# Mutating a helical minibinder against quinol monooxygenase YgiN

This site on the quinol monooxygenase YgiN from Streptomyces poses a problem of mixed chemistry. Its helices present proline, alanine and leucine beside polar and charged side chains, so a binder must cover nonpolar surface while leaving the neighbouring polar groups with water or a partner. The structures and outcomes described here were all computed rather than measured, with binding predicted from a model's assessment of the interface.

Target sequence: MSRLNHLCEPVDGVEADRSGIASAPFRHAGVAGERQEADMRKTLLAEFTVLPGSAEHVAELVEDYAVRVREEPGNLAFEVYTKEAAPLAYCIFEVYTDEAAFRAHLAAPYGPPFNAALQPLIEEKESVLTFLSPLDR

Starting binder, 91 residues: NNSSKSRSVPEMLQELFQAIGETPEMKGALIEALDEYGVKFYVKLIEKLYEFALKQIEENPEITVEELLELADEFIDKKLEEKKKEEEENQ

This is the structural model for those sequences.
Amino acid sequence: MSRLNHLCEPVDGVEADRSGIASAPFRHAGVAGERQEADMRKTLLAEFTVLPGSAEHVAELVEDYAVRVREEPGNLAFEVYTKEAAPLAYCIFEVYTDEAAFRAHLAAPYGPPFNAALQPLIEEKESVLTFLSPLDR
Amino acid sequence: NNSSKSRSVPEMLQELFQAIGETPEMKGALIEALDEYGVKFYVKLIEKLYEFALKQIEENPEITVEELLELADEFIDKKLEEKKKEEEENQ
């Protein structure tokens, strides 16, 4: 049970070789395509806290942005939450098909203006990003 | 990601918008525009400011964030004055 908490990396690849497995792109021939796609996904949380008085403005701003992001070919998820105990605290769950899809998202022309529009309305200097690994791959 | 590294164009633009947010007059003008004219106008204003700043950096690669901030202040003031006149003409 406790091993799952520190084994967020590919189970079959890393633990078997201490580093020699680094030369192999995947572990299972029968599921190579599906595993490779799932192992290459970019998953992250974006978090920020809205300043008092800006809640309705930020909600509208994020809604408009989310429509654009969800239309990206490589975006698999863009799910917007606020915390129940802290309704000004945003948590956005994002999934992209792979590193290239995430880089395309970062290069999208609407991203930097959205971040610039958001910045004066939040407590943080910028959205805080936390990249995630799935527990089961 | 960009805290201690050499400034790139994206880093300069991020620093510009941080400086705007730390400049009470400029931040206040943007928030007033948001309150007065709504989110769609506000987003368009920010997009145009971003494009303007990119052009300034392209035309003067030696430009400083302080110089960009002064130009941004003038740009914002001009756009808000244009919007105000547009609203008065539609009355």

In the starting model, binder helix 1 reached target A116, K125 and E126, and helix 2 met H57, P120 and L121. Helix 3 extended from target E60 and L61 across to P112 and A117. Each trial mutated the working design, meaning the best binder so far, and was compared with it.

## Helices 2 and 3 opposite target H57, L61 and P120

Trial 1 introduced K27→F in helix 2, and the modelled interface deteriorated. Phenylalanine lay against target P120 as lysine had, but the binder shifted and its Q14 lost a hydrogen bond to target E126. Aromatic rings often stack well on proline, yet this one may have fitted only at a cost elsewhere.

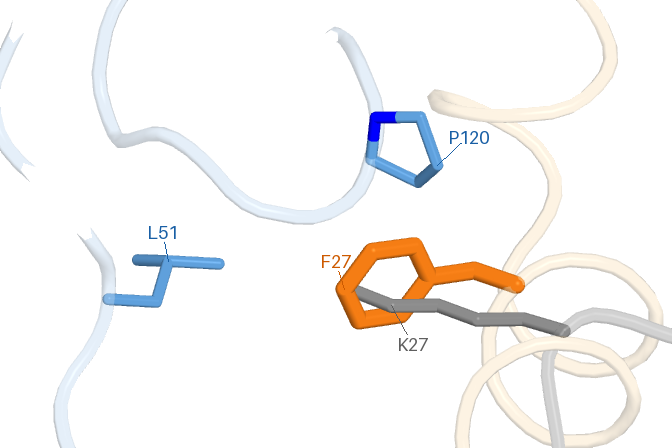
Binder K27→F near target L51 and P120, with the old side chain gray, the new one orange and target residues blue. Each close-up shows one of several predicted models, with close polar atoms joined by dashes; only those that persist from model to model count as bonds in the text.

Trial 2 combined V43→S and L54→M in helix 3 and came out ahead in the prediction. Position 43 only grazed target L61 with either side chain, and position 54 had no lasting target contact. Binder I46 lost its contact with target P113, and binder E47 its salt bridge to R68. The contacts therefore did not explain the gain, and neither mutation could be credited alone. Both entered the working design.

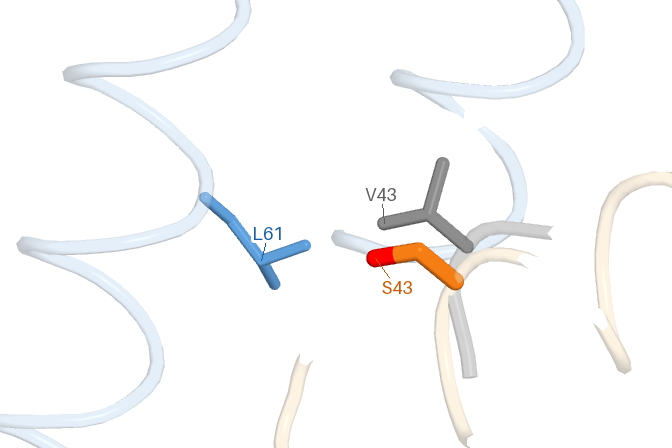
Binder V43→S beside target L61.

Trial 3 paired K27→R with L34→T in helix 2, and the predicted effect was negative. Arginine lay against target L51 instead of P120, while threonine kept leucine's contact with H57 but lost L121. Binder Q18 and E22 gained packing and a salt bridge, respectively, with target K125, which apparently did not compensate for the withdrawal from P120 and L121.

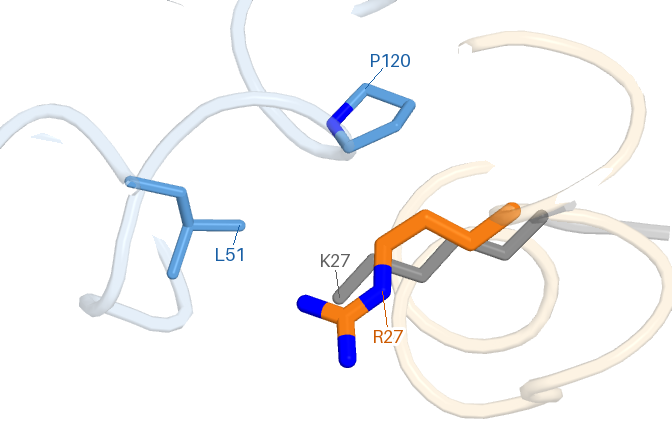
Binder K27→R with target L51 and P120.

In trial 4, L34→N in helix 2 and I46→V in helix 3 came out far behind in the prediction. L34 had rested on target H57 and L121, and I46 on A116 and A117, but the variant could not be placed reliably. Both mutations removed nonpolar surface, a plausible cause, although their effects were not separated.

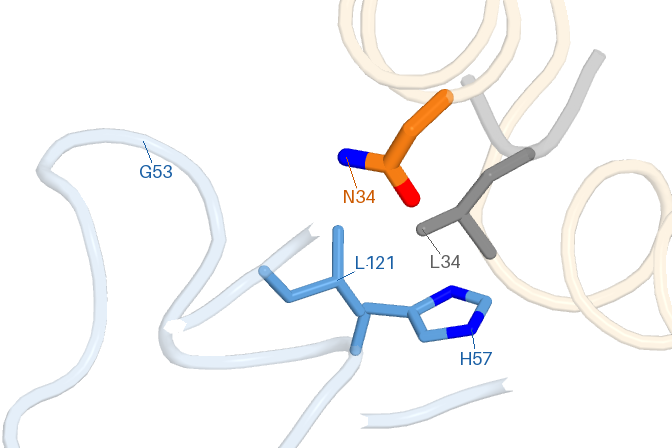
Binder L34→N near target G53, H57 and L121.

Trial 5 made D35→Y in helix 2 and V39→H in helix 3, and the modelled interface deteriorated sharply. D35 had only brushed target H57, whereas V39 had nestled among H57, E60 and L61. No dependable binding arrangement emerged. Crowding by the larger rings was a possible reason, and either mutation could have been responsible.

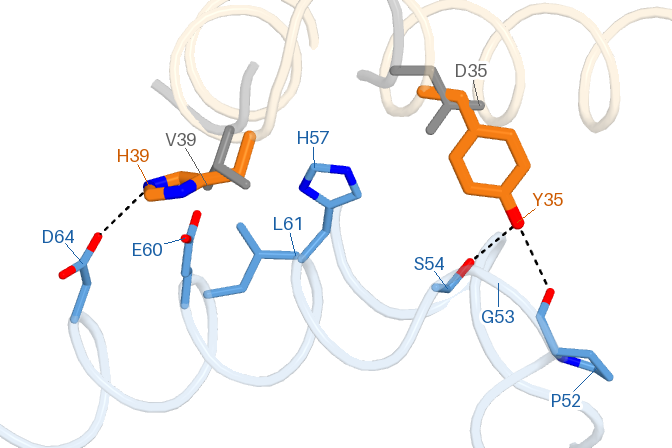
Binder V39→H and D35→Y with target residues including H57, E60, L61 and D64.

Trial 6 tested L34→W alone, which was expected to reduce affinity greatly. Tryptophan retained target H57 and L121, reached L61 and hydrogen-bonded to E60, while binder K27 gained a hydrogen bond to the backbone of target P120. However, binder V39 lost contact with H57. The bulky indole may have disturbed its neighbour's fit more than the added contacts could repay.

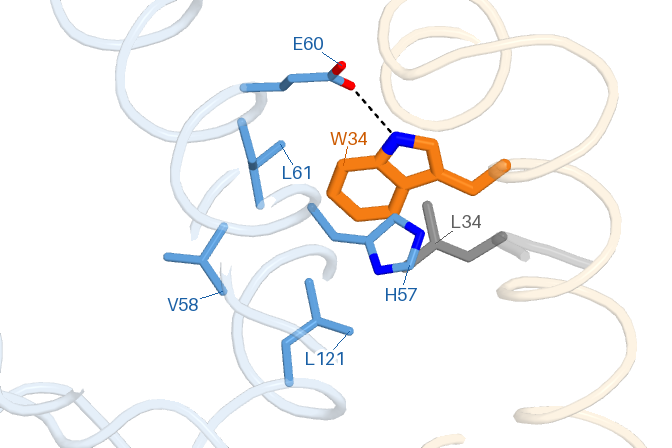
Binder L34→W among target H57, V58, E60, L61 and L121.

## Around target Q119, A117 and P112

Trial 7 introduced G21→N in helix 1, and the modelled interface improved. Glycine had made no persistent target contact, whereas asparagine lay against Q119 and P120. A small polar side chain plausibly suited this partly polar surface, extending the area covered without placing a hydrophobic group beside the glutamine. N21 was carried forward.

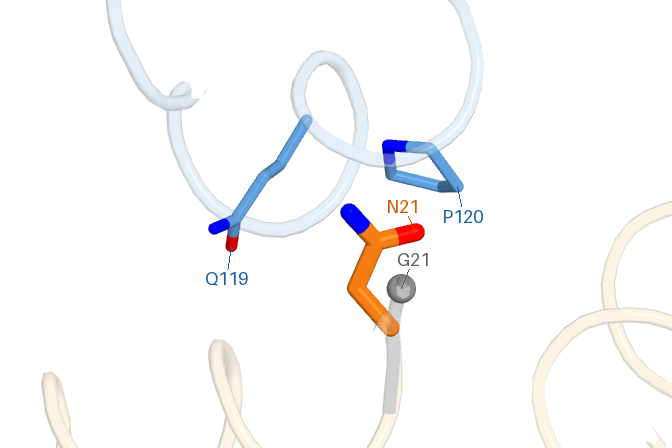
Binder G21→N beside target Q119 and P120.

Trial 8 combined L34→I with Y42→R in helix 3, and the predicted effect was strongly negative. L34 had contacted target H57 and L121, while Y42 had covered A117 and hydrogen-bonded to its backbone. The variant's placement was too uncertain to assign contacts. Altered branching at 34, a new charge at 42, or both could have spoiled the fit.

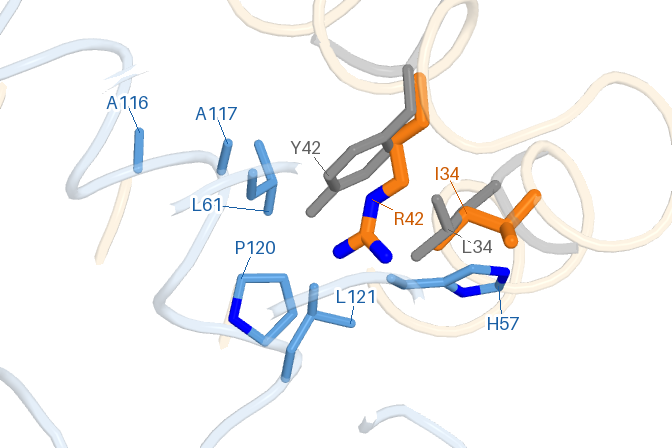
Binder Y42→R and L34→I, overlaid on the earlier design's pose, with target residues including H57, A117 and L121.

In trial 9, Q18→N in helix 1 was expected to enhance affinity. Glutamine had made only glancing contact with target Q119, but asparagine formed a hydrogen bond to it. The side chains carry the same amide and differ by a methylene group, so the gain probably reflected better positioning. N18 joined the working design.

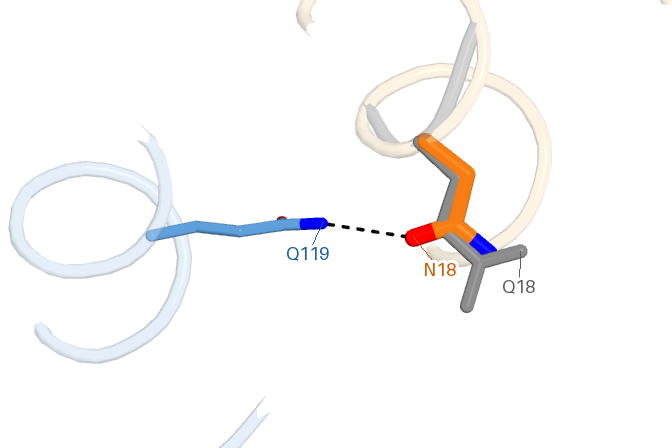
Binder Q18→N beside target Q119, with the old binder overlaid on the new pose.

Trial 10 made Y50→I in helix 3 and came out far behind in the prediction. Tyrosine had lain across target P112 and P113. Isoleucine instead touched P112 and A116, and the binder adopted a different pose. The flat ring probably matched the adjacent prolines in a way that a branched aliphatic side chain could not.

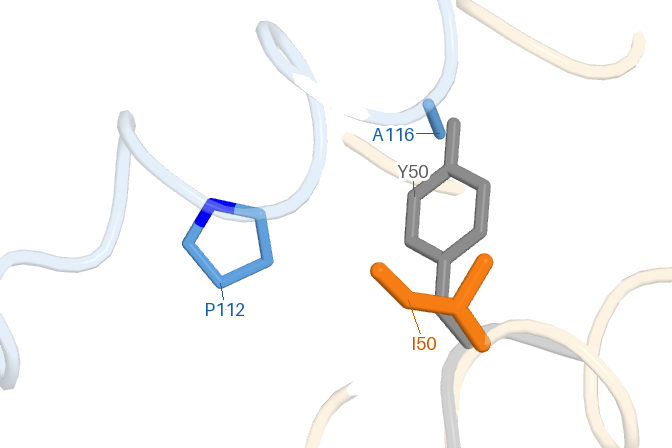
Binder Y50→I near target P112 and A116, with the old binder overlaid on the new pose.

## Polar surfaces at target D64 and Q119

With E11→I in helix 1 and K40→R in helix 3, the modelled interface deteriorated markedly in trial 11. Neither residue at 11 engaged the target consistently. K40 had formed a salt bridge with target D64, whereas arginine merely skimmed E60, so keeping the charge did not preserve the pairing. That loss was a likely contributor, though an indirect effect of E11→I could not be excluded.

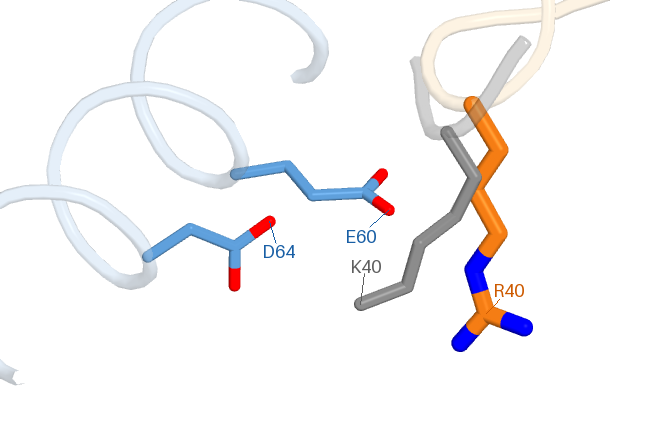
Binder K40→R near target E60 and D64.

Trial 12 tested N21→V in helix 1, and the predicted effect was negative. Valine touched target Q119 and P120 just as asparagine had, so the contacts alone did not account for the difference. An amide may have suited the neighbouring glutamine better than a branched hydrocarbon did. The working design kept N21.

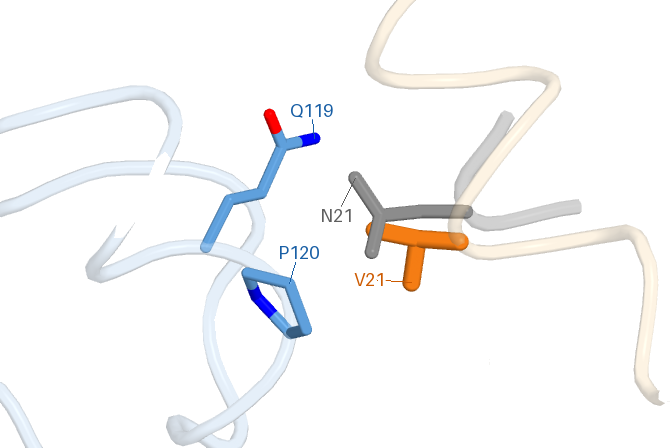
Binder N21→V beside target Q119 and P120.

## The surface from target H57 and D64 to A116 and L121

In trial 13, L34→F in helix 2 came out behind in the prediction. Phenylalanine preserved the contacts with target H57 and L121, but binder V39 lost H57, as it had with tryptophan. This recurrence suggested that aromatic bulk at 34 interfered with neighbouring packing, with the smaller ring costing less.

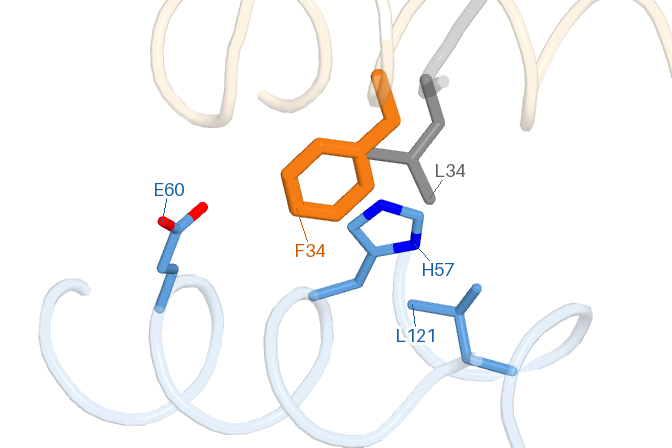
Binder L34→F near target H57, E60 and L121.

Trial 14 introduced Y42→K in helix 3, which was expected to reduce affinity severely. Without the tyrosine that had covered target A117 and bonded to its backbone, the model found no reliable placement. A flexible, charged chain probably could not replace a rigid ring bearing a hydroxyl. This was consistent with a role for Y42→R in trial 8, without establishing that L34→I was harmless.

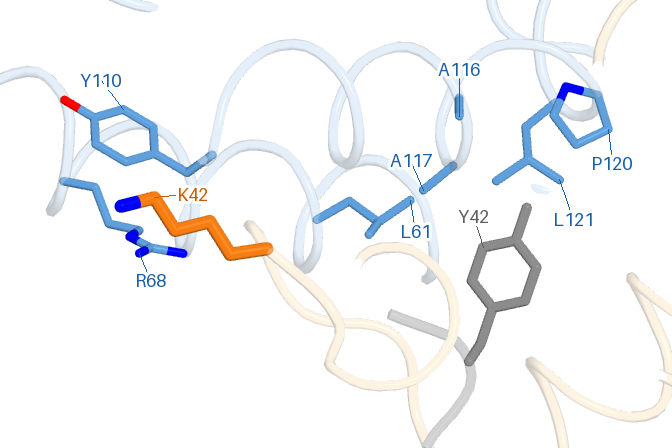
Binder Y42→K, overlaid on the earlier design's pose, with target residues including L61, A117 and L121.

Trial 15 made I46→Q in helix 3, and the modelled interface deteriorated. Isoleucine had spanned target A116 and A117, while glutamine retained only A117. Alanine methyl groups offer an amide no hydrogen-bonding partner, so the nonpolar side chain was probably the better match.

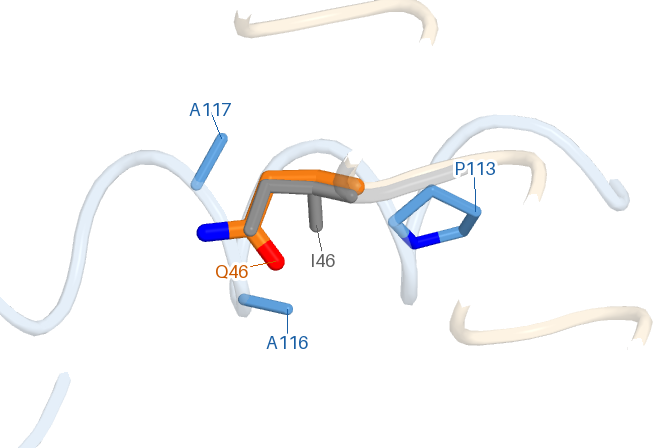
Binder I46→Q near target P113, A116 and A117.

For V39→Y in helix 3, tested in trial 16, the predicted effect was strongly negative. Tyrosine kept target E60 and gained packing and a hydrogen bond with D64, but gave up valine's contacts with H57 and L61. The ring was probably too large for the space that valine filled, as histidine may have been in trial 5.

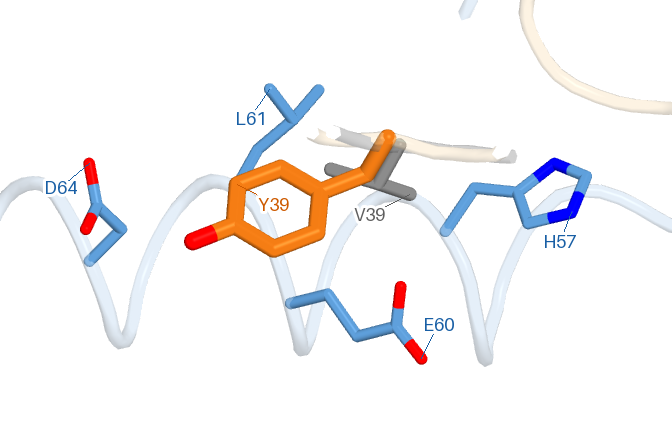
Binder V39→Y among target H57, E60, L61 and D64.

Trial 17 introduced I31→F in helix 2 and came out behind in the prediction. Isoleucine had scarcely reached target P120, whereas phenylalanine lay on P120 and L121. Binder E47 also gained a salt bridge to target R68 and contact with P113. However, binder N21 lost target Q119 and binder K27 lost P120, suggesting that the ring displaced useful neighbours.

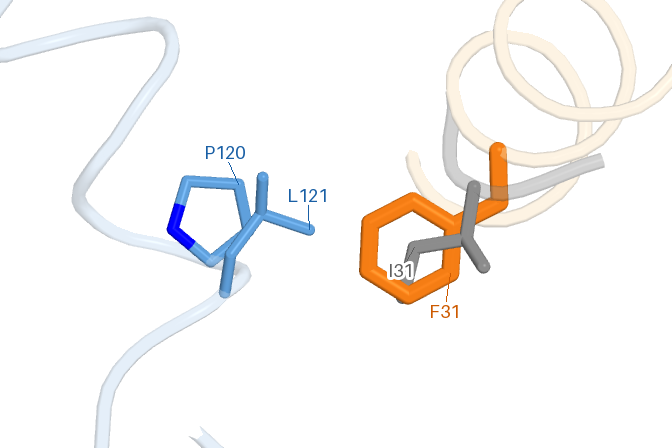
Binder I31→F beside target P120 and L121.

Trial 18 paired L34→M with K40→L, and the modelled interface deteriorated substantially. Methionine kept target H57 and L121, but leucine at 40 replaced the salt bridge to D64 with simple packing. Binder E47 gained target P113, while binder N21 lost Q119. Placing hydrocarbon against an unpaired carboxylate was a plausible penalty, although neither mutation was tested alone.

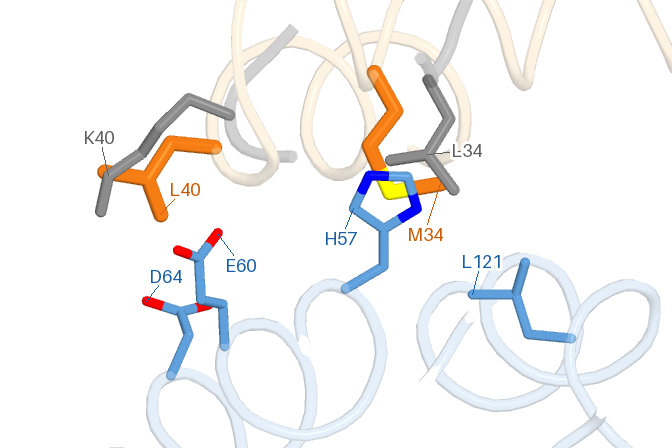
Binder L34→M and K40→L with target H57, E60, D64 and L121.

## The whole interface

The best design was the one obtained in trial 9, carrying Q18→N, G21→N, V43→S and L54→M. It came out far ahead of the starting binder in the prediction, and its interface was modelled with confidence.

Final binder: NNSSKSRSVPEMLQELFNAINETPEMKGALIEALDEYGVKFYSKLIEKLYEFAMKQIEENPEITVEELLELADEFIDKKLEEKKKEEEENQ

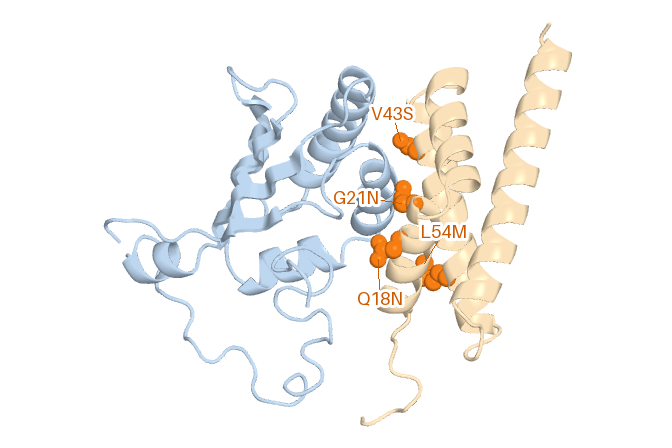
The final complex, with the target pale blue, the binder pale orange and side chains that differ from the start as orange spheres.

The predictions favored closely fitted nonpolar side chains through the middle of the site: binder L34 against target H57 and L121, compact V39 against H57, E60 and L61, and I46 over A116 and A117. They favored tyrosine at binder position 42, covering target A117 and bonding to its backbone, and at 50, lying across P112 and P113.

Around these positions, they favored short amides at binder 18 and 21 beside target Q119, and lysine at 27 against P120. Lysine at 40 also appeared useful opposite target D64, though that evidence came only from paired mutations. Binder F17 on target A116 and the salt bridge from binder E22 to K125 completed the interface, but neither position was varied. S43 and M54 were favored together for reasons the contacts left open.

The changes to avoid, according to the predictions, were aromatic bulk at binder positions 27, 31, 34 and 39, a positive charge in place of Y42, a polar amide in place of I46, and loss of the ring at 50. Added contacts tended to help the modelled interface when they left the existing packing intact.